# Reading a binder interface one swap at a time: Kelch-like protein 29

The target is the BTB domain of human Kelch-like protein 29.

Target sequence: TDLKIVVEGREFEVHQNVLASCSLYFKDLIQRSVQDSGQGGREKLELVLSNLQADVLELLLEFVYTGSLVIDS

Starting minibinder sequence: EKEAVREIGGLIEISQKLFARLVANASKFSPATVFRSAKRFLEIARLIRKQVRKSGSKDLDKIINQLIKNVAAFTKSARGAHEAALAN

Backbone model:
Amino acid sequence: TDLKIVVEGREFEVHQNVLASCSLYFKDLIQRSVQDSGQGGREKLELVLSNLQADVLELLLEFVYTGSLVIDS
Amino acid sequence: EKEAVREIGGLIEISQKLFARLVANASKFSPATVFRSAKRFLEIARLIRKQVRKSGSKDLDKIINQLIKNVAAFTKSARGAHEAALAN
């Protein structure tokens, strides 16, 4: 993984290209953050998102990565 | 606020892509699996709508309501296919 997303204090390890392929917002956000992170010294890009629910993001990311139709609570 | 709308909009974009993927790949799975996944996705879409309503964005509200309408129709179709499979 090359991207960490933090929502409600929970950390999600993901890939930049995966999110960018699903959403123009995330594509643009990642592009801007990559340009800025070159000066921050971090090895892995981190995005803190204040307006999303962690449970919802978790479920969506499971679909994104597995293509799986089976998501148990 | 404006950042909330952008973040939630990104979540909706992901949701729209995933729904398209579910529809495109539905024939690769059993009717029971498709129905269960469609129901779960409908629940997720409704949770997203709750966030949209807190944001106050009318544009996102229109988009998420259309998505929910499409997912609900797909879920009804998937339920019918599942029930037909059980009857055989």
């Amino acid at each position: 993984t090359d991207l960490k997303i933090v929502v409600e204090g929970r950390e999600f390890e993901v890939h930049q290209n995966v999110l960018a392929s699903c959403s123009l917002y995330f594509k643009d956000l990642i592009q801007r953050s990559v340009q800025d992170s070159g000066q921050g010294g971090r090895e892995k890009l981190e995005l803190v998102l204040s307006n999303l629910q962690a449970d919802v993001l978790e479920l969506l990311l499971e679909f994104v990565y597995t293509g799986s139709l089976v998501i148990d609570s | 606020e404006k950042e909330a709308v952008r973040e939630i909009g990104g979540l909706i974009e992901i949701s729209q892509k995933l729904f398209a993927r579910l529809v495109a790949n539905a024939s690769k799975f059993s009717p029971a699996t498709v129905f269960r996944s469609a129901k779960r996705f409908l629940e997720i879409a409704r949770l997203i709508r709750k966030q949209v309503r807190k944001s106050g964005s009318k544009d996102l509200d229109k988009i998420i309501n259309q998505l929910i309408k499409n997912v609900a129709a797909f879920t009804k179709s998937a339920r019918g296919a599942h029930e037909a499979a059980l009857a055989n």

Every structure and binding outcome described here is computed, and none has been measured.

## 1. L47A

Binder L47, on helix 2, rests against target V56. How would you rate L47A as a change to predicted binding?

Neutral, most likely. Alanine only grazes V56, which suggests that the leucine's hydrophobic contact contributes little. The starting design remains the current lead.

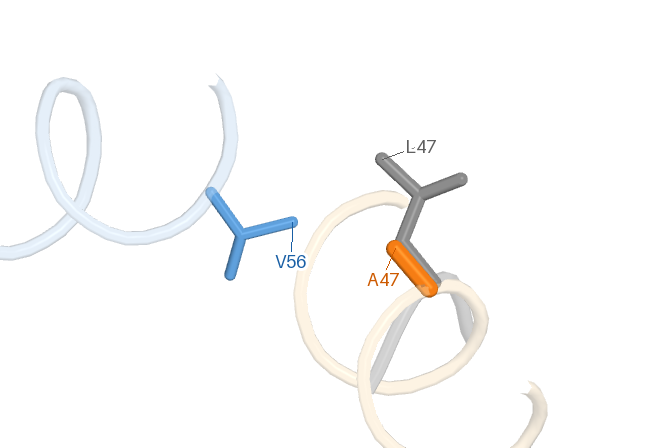
L47A beside target V56, with the old side chain in gray, the new one in orange and the target in blue. Each close-up shows one of several predicted models, with close polar atoms joined by dashes; some don't hold up in repeat predictions, and the text doesn't count them.

## 2. K17Q

Binder K17, on helix 1, lies against target C22. True or false: the K17Q variant is predicted to bind less tightly than the current lead?

False; predicted binding is roughly equal, and K17 stays. Glutamine still meets C22, although binder F41 and I44 lose contact with target F63. The lysine's charge appears dispensable.

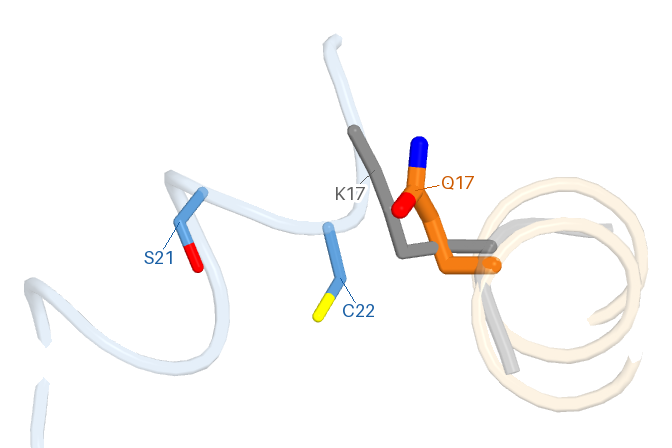
K17Q with target S21 and C22.

## 3. E7L/R21K

On helix 1, binder E7 nestles among target Y25, L49, N51 and L52, hydrogen bonding to N51 and to the backbone of S50 and N51. Binder R21 skims target F63 and V64. Is predicted binding gained or reduced with E7L/R21K?

Reduced, so neither swap is kept. Leucine touches target Y25, F26, L49 and L52, while the lysine finds no steady partner. Losing the glutamate's hydrogen bonds is a plausible cause, though the pairing prevents a firm assignment.

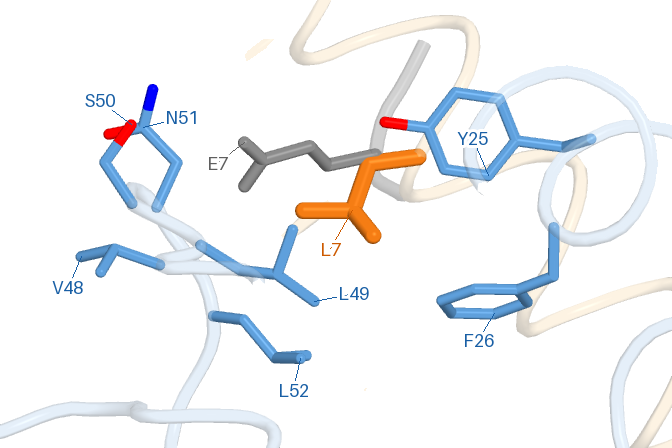
E7L among target Y25, F26 and the stretch from V48 to L52.

## 4. L18Q

Binder L18, on helix 1, sits against the hydrophobic target residues L60, F63 and V64. Would you expect L18Q to help, hurt or be neutral?

It helps in the prediction, and L18Q joins the current lead. Glutamine retains F63 and V64, while binder I14 takes up target L60 and binder I44 loses target F63. Perhaps a polar tip suits the edge of this patch, but the contacts do not clearly explain the gain.

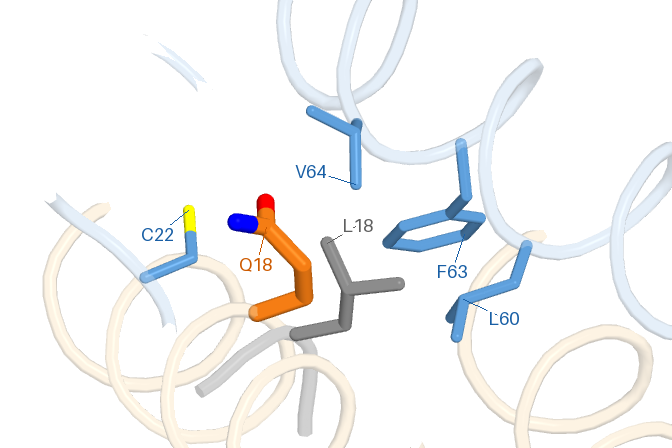
L18Q with target C22, L60, F63 and V64.

## 5. G10S/Q51Y

Binder G10, on helix 1, lies just within reach of target S23, Y25 and F26. Binder Q51, on helix 2, leans on target Q53. What does G10S/Q51Y do to the modelled strength of the complex?

It weakens it greatly, and the pair is dropped. No reliable bound arrangement emerges, so there are no new contacts to read. Both swaps add bulk, and either might crowd the interface.

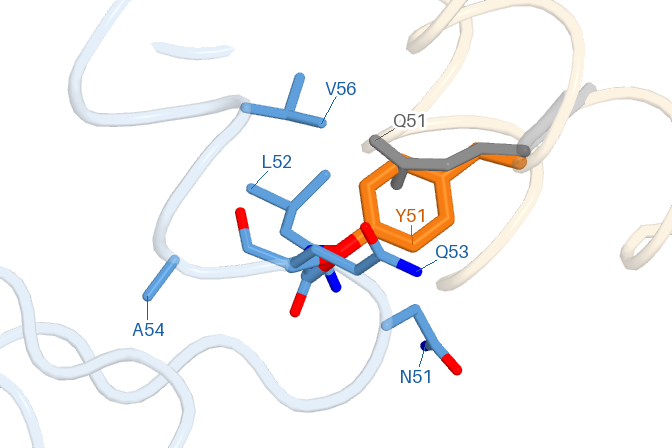
Q51Y near target N51, L52, Q53, A54 and V56.

## 6. G10I

Binder G10 has no side chain and only brushes target S23, Y25 and F26. How does G10I rate as a modification to predicted binding?

Harmful, most likely, so glycine stays. Isoleucine presses against Y25 and F26, and binder Q51 gains a hydrogen bond to the backbone of target Q53, but binder E3 loses its bond to target Y25. Glycine may let the helix approach the target in a way that a side chain disturbs, even one that adds contacts.

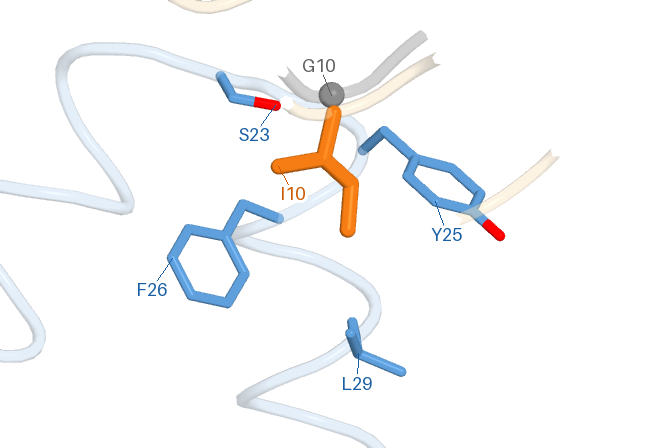
G10I facing target S23, Y25, F26 and L29.

## 7. E7F

Binder E7 hydrogen bonds to the target loop at S50 and N51, with target Y25, L49 and L52 around it. True or false: the E7F variant binds less tightly than the current lead in the prediction?

True, far less tightly by this prediction, and E7 stays. The binder can no longer be placed with confidence. Phenylalanine offers no hydrogen bonds to the loop, and its ring may also be too large.

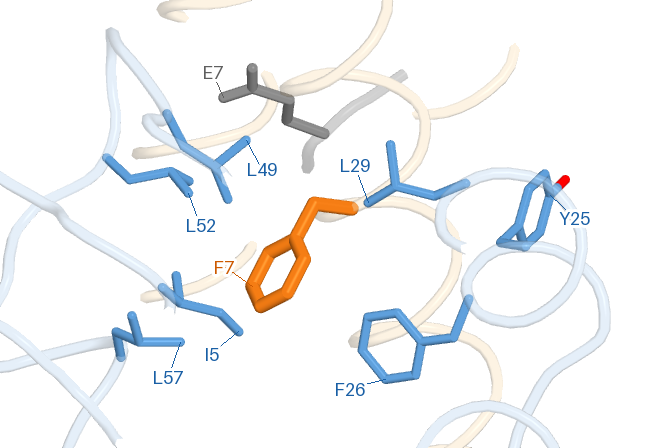
E7F with target Y25, F26, L29, L49 and L52.

## 8. E7I/F41L

Binder E7 grips the target loop at S50 and N51, while binder F41, on helix 2, meets target F63. Is computed binding gained or reduced with E7I/F41L?

Sharply reduced, and the current lead stands. The new leucine still meets F63, but isoleucine keeps only target Y25 and L49, with no loop hydrogen bonds. Binder R6 also comes near target R32, a like charge. The lost loop bonds seem the likeliest cause, although F41L may contribute.

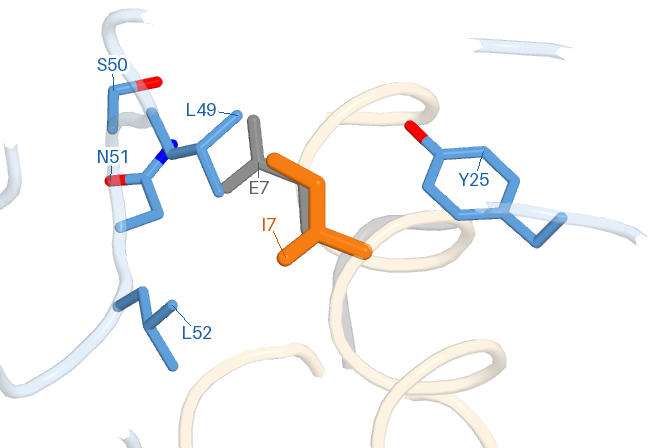
E7I beside target Y25 and L49 to L52.

## 9. E13S

Binder E13, on helix 1, touches target S23 and hydrogen bonds both to it and to the backbone of target L24 and Y25. Does E13S help predicted binding, hurt it or leave it alone?

It hurts, so E13 is retained. Serine still touches S23 but makes none of those bonds. Binder I14 gains contact with S23, and binder Q51 bonds to the backbone of target Q53, evidently without compensating. Backbone NH groups at the start of a helix are good partners for a carboxylate, and serine is probably too short to reach them.

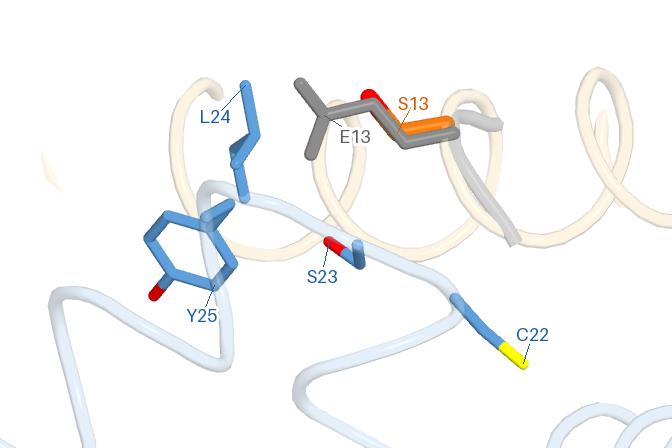
E13S with target C22, S23, L24 and Y25.

## 10. E7I/K54Q

Binder E7 bonds to target S50 and N51, whereas binder K54, on helix 2, has only glancing contact with target Q53. What does E7I/K54Q do to the predicted strength of the complex?

It weakens it severely, and both swaps are discarded. No trustworthy bound structure results. E7I is not isolated here, but its poor showing with different companion swaps points toward the loss of glutamate.

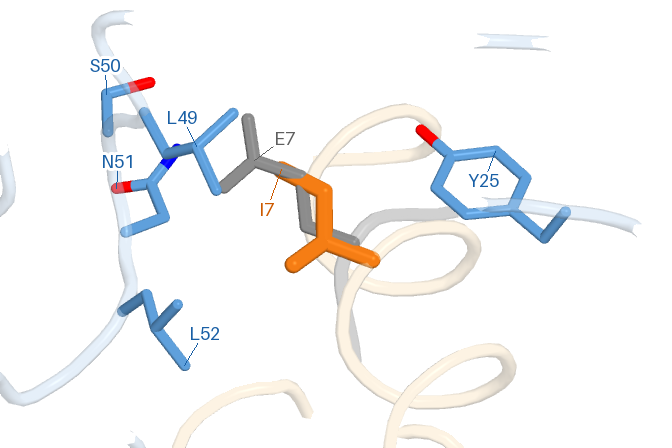
E7I with target Y25, L49, S50, N51 and L52.

## 11. S37R

In the current lead, binder S37 on helix 2 touches target F63. How would you rate S37R for its effect on modelled binding?

Beneficial, most likely, and S37R is carried forward with L18Q. Arginine also lies against F63. Binder I44 regains F63 and binder F29 reaches target V70, while binder L47 leaves target V56 and binder E7 loses a hydrogen bond to target N51. The longer side chain may seat this part of the binder better around the aromatic ring.

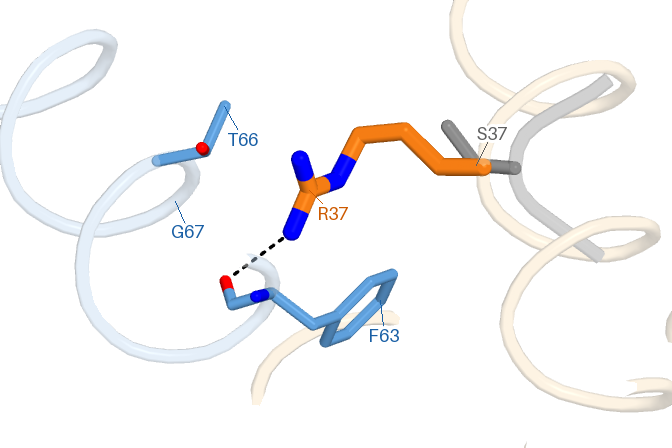
S37R near target F63, T66 and G67.

## 12. R40A

Binder R40, on helix 2, forms a salt bridge with target E62. True or false: the R40A variant is expected to bind less tightly than the current lead?

False; computed binding is about the same, and R40 stays. Alanine has no lasting target contact, while binder E7 recovers its hydrogen bond to target N51. Salt bridges often yield little because water already stabilizes the separate charges, which may be the case here.

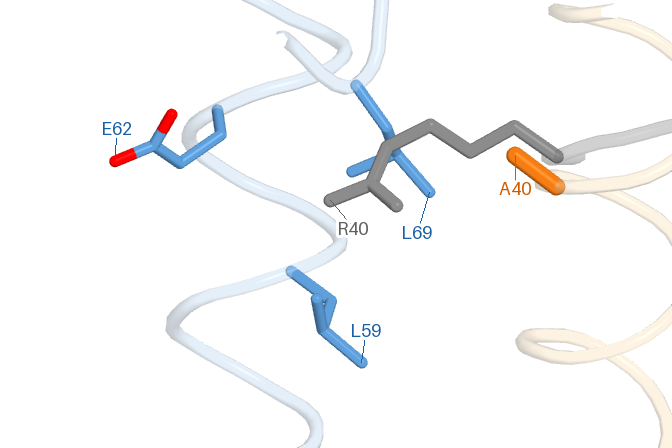
R40A with target L59, E62 and L69.

## 13. E7D

Binder E7 reaches past target Y25, L49 and L52 to bond with the backbone of target S50 and N51. Is predicted binding gained or reduced with E7D, which keeps the charge on a shorter side chain?

Greatly reduced, so glutamate remains. Aspartate hydrogen bonds to Y25 and N51 but misses the loop backbone and L49, and binder E3 loses its bond to Y25. Charge alone is apparently insufficient without the reach to deliver it.

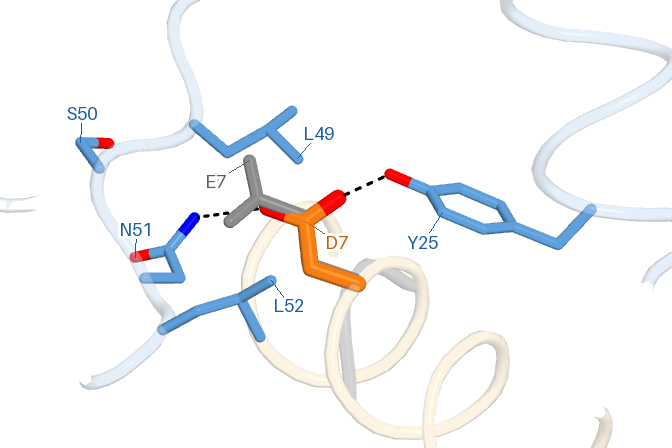
E7D beside target Y25 and L49 to L52.

## 14. K17T

Binder K17 still rests against target C22. Is K17T predicted to help, hurt or be neutral?

It helps, and K17T enters the current lead. Threonine keeps the contact and adds a hydrogen bond to the C22 backbone. Lysine and glutamine both lacked that bond when compared earlier, so a hydroxyl held close to the helix may have the more suitable geometry.

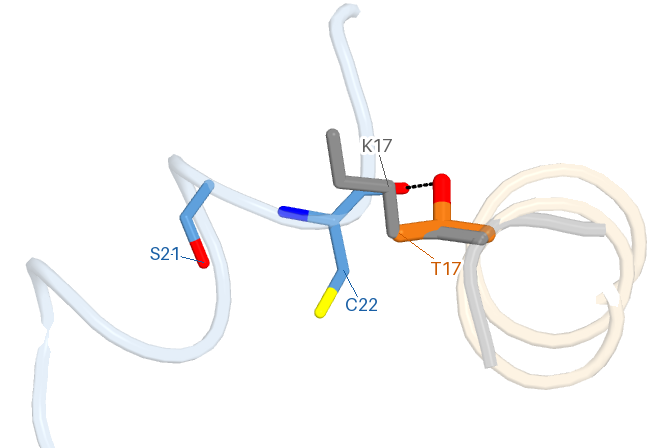
K17T with target S21 and C22.

## 15. E7F/E13S

Binder E7 bonds to the target backbone at S50 and N51, and binder E13 does so at L24 and Y25. What does E7F/E13S do to the computed strength of the complex?

It weakens it drastically, and the current lead is unchanged. The prediction settles on no dependable placement. Each swap was unfavorable alone, and together they presumably remove polar anchors that binder R37 and T17 cannot replace.

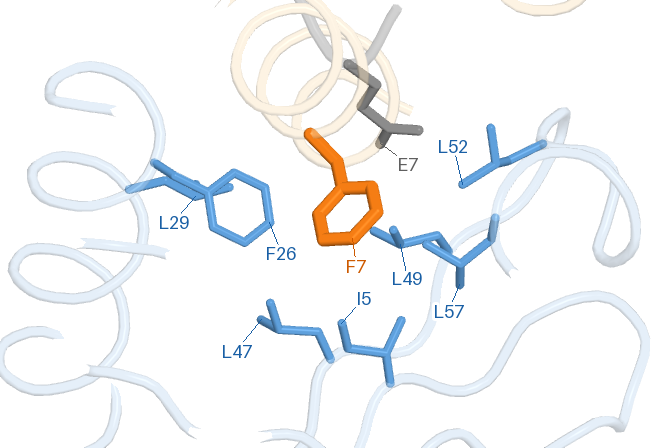
E7F among target F26, L29, L47, L49 and L52.

## 16. L11G

Binder L11, on helix 1, fits against target L52 and L60. How do you rate L11G as a change to predicted binding?

Very harmful, most likely, and it is set aside. Glycine makes only faint contact with target F26 and L60, and binder R37 loses a hydrogen bond to the backbone of target F63. Removing the side chain probably leaves a hydrophobic gap and may also loosen the helix.

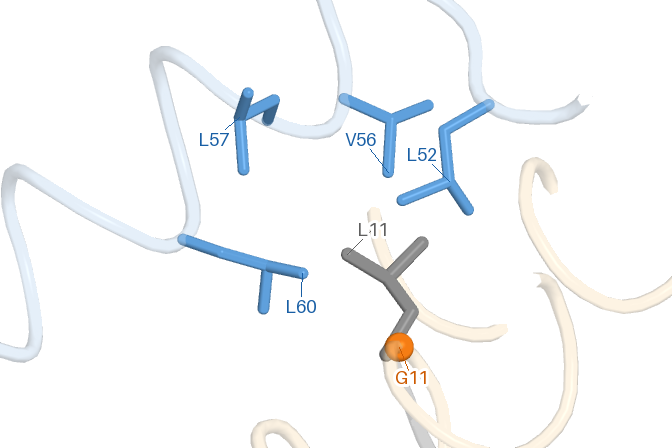
L11G facing target L52, V56, L57 and L60.

## 17. L11M

Consider binder L11 again, against target L52 and L60. True or false: the L11M variant is modelled to bind less tightly than the current lead?

False; modelled binding is roughly level, and leucine stays. Methionine preserves both contacts, and binder L47 returns to target V56. Taken with the glycine result, this suggests a need for hydrophobic bulk with some freedom of shape.

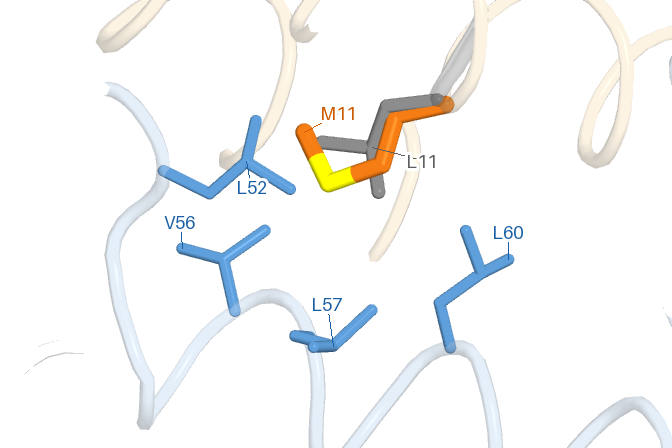
L11M facing target L52, V56, L57 and L60.

## 18. I14N/T17Y

On helix 1, binder I14 contacts target C22, F26 and L60, while binder T17 touches C22 and bonds to its backbone. Is expected binding gained or reduced with I14N/T17Y?

Reduced by a wide margin, so neither is adopted. Asparagine keeps C22 and L60 and forms a backbone-to-backbone bond with C22, but loses F26. Tyrosine touches C22 without threonine's bond. Elsewhere, binder N25 meets target I71 and binder R37 loses a bond to target T66. A polar amide in a hydrophobic site, a bulky ring in place of threonine, or both could be responsible.

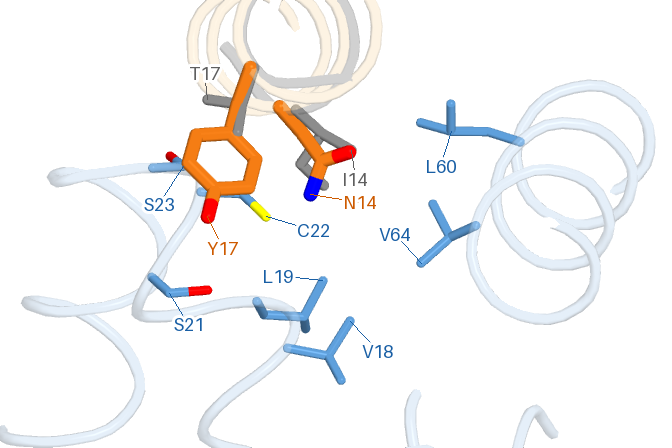
I14N/T17Y with target S21, C22, S23, L60 and V64.

## 19. E1S/F29R

Binder E1, at the chain's tip, and binder F29, in the loop between helices 1 and 2, have no consistent target contact in the current lead. What does E1S/F29R do to the predicted strength of the complex?

It strengthens it, and both swaps are kept. Serine just brushes target N51, while arginine hydrogen bonds to the backbone of target G67. That bond is a plausible contributor, but neither swap is tested alone.

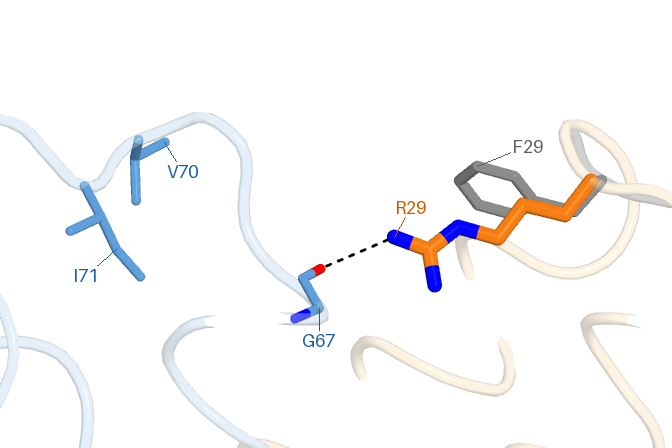
F29R near target G67, V70 and I71.

## What the target wants from a binder

The best design overall carries E1S/K17T/L18Q/F29R/S37R. It is predicted to bind far better than the start, and its interface is modelled with confidence.

Final sequence: SKEAVREIGGLIEISQTQFARLVANASKRSPATVFRRAKRFLEIARLIRKQVRKSGSKDLDKIINQLIKNVAAFTKSARGAHEAALAN

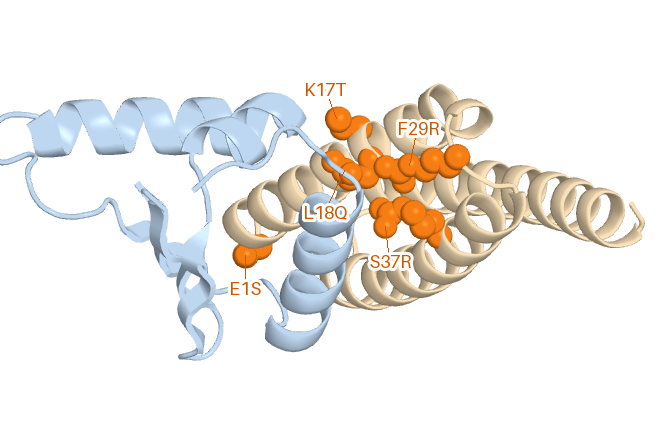
The whole final complex, with the target in pale blue, the binder in pale orange and the side chains that differ from the start as orange spheres.

The predictions favor glutamates at binder positions 7 and 13, long enough to hydrogen bond to the target backbone at S50 and N51 and at L24 and Y25, respectively. Every variant that replaces E7 fares worse, even the one that preserves its charge.

Alongside these anchors, they favor glycine at binder position 10 and leucine or methionine at 11. Binder I14 covers target C22, F26 and L60, while binder F41 and I44 meet the hydrophobic surface around target F63, though no variant isolates their contributions.

Around that core, the favored binder residues are polar: T17 by the target C22 backbone, Q18 by target F63 and V64, and R37, which in the final model bonds to target T66 and the F63 backbone. Binder R29 and S1 are supported as a pair. Binder L47 and R40 each give way to alanine with little predicted effect.

The predictions argue against shortening either glutamate, making binder position 7 hydrophobic, adding bulk at 10 or emptying 11. They favor a filled hydrophobic core, flanked by polar side chains whose length lets them meet the target's backbone.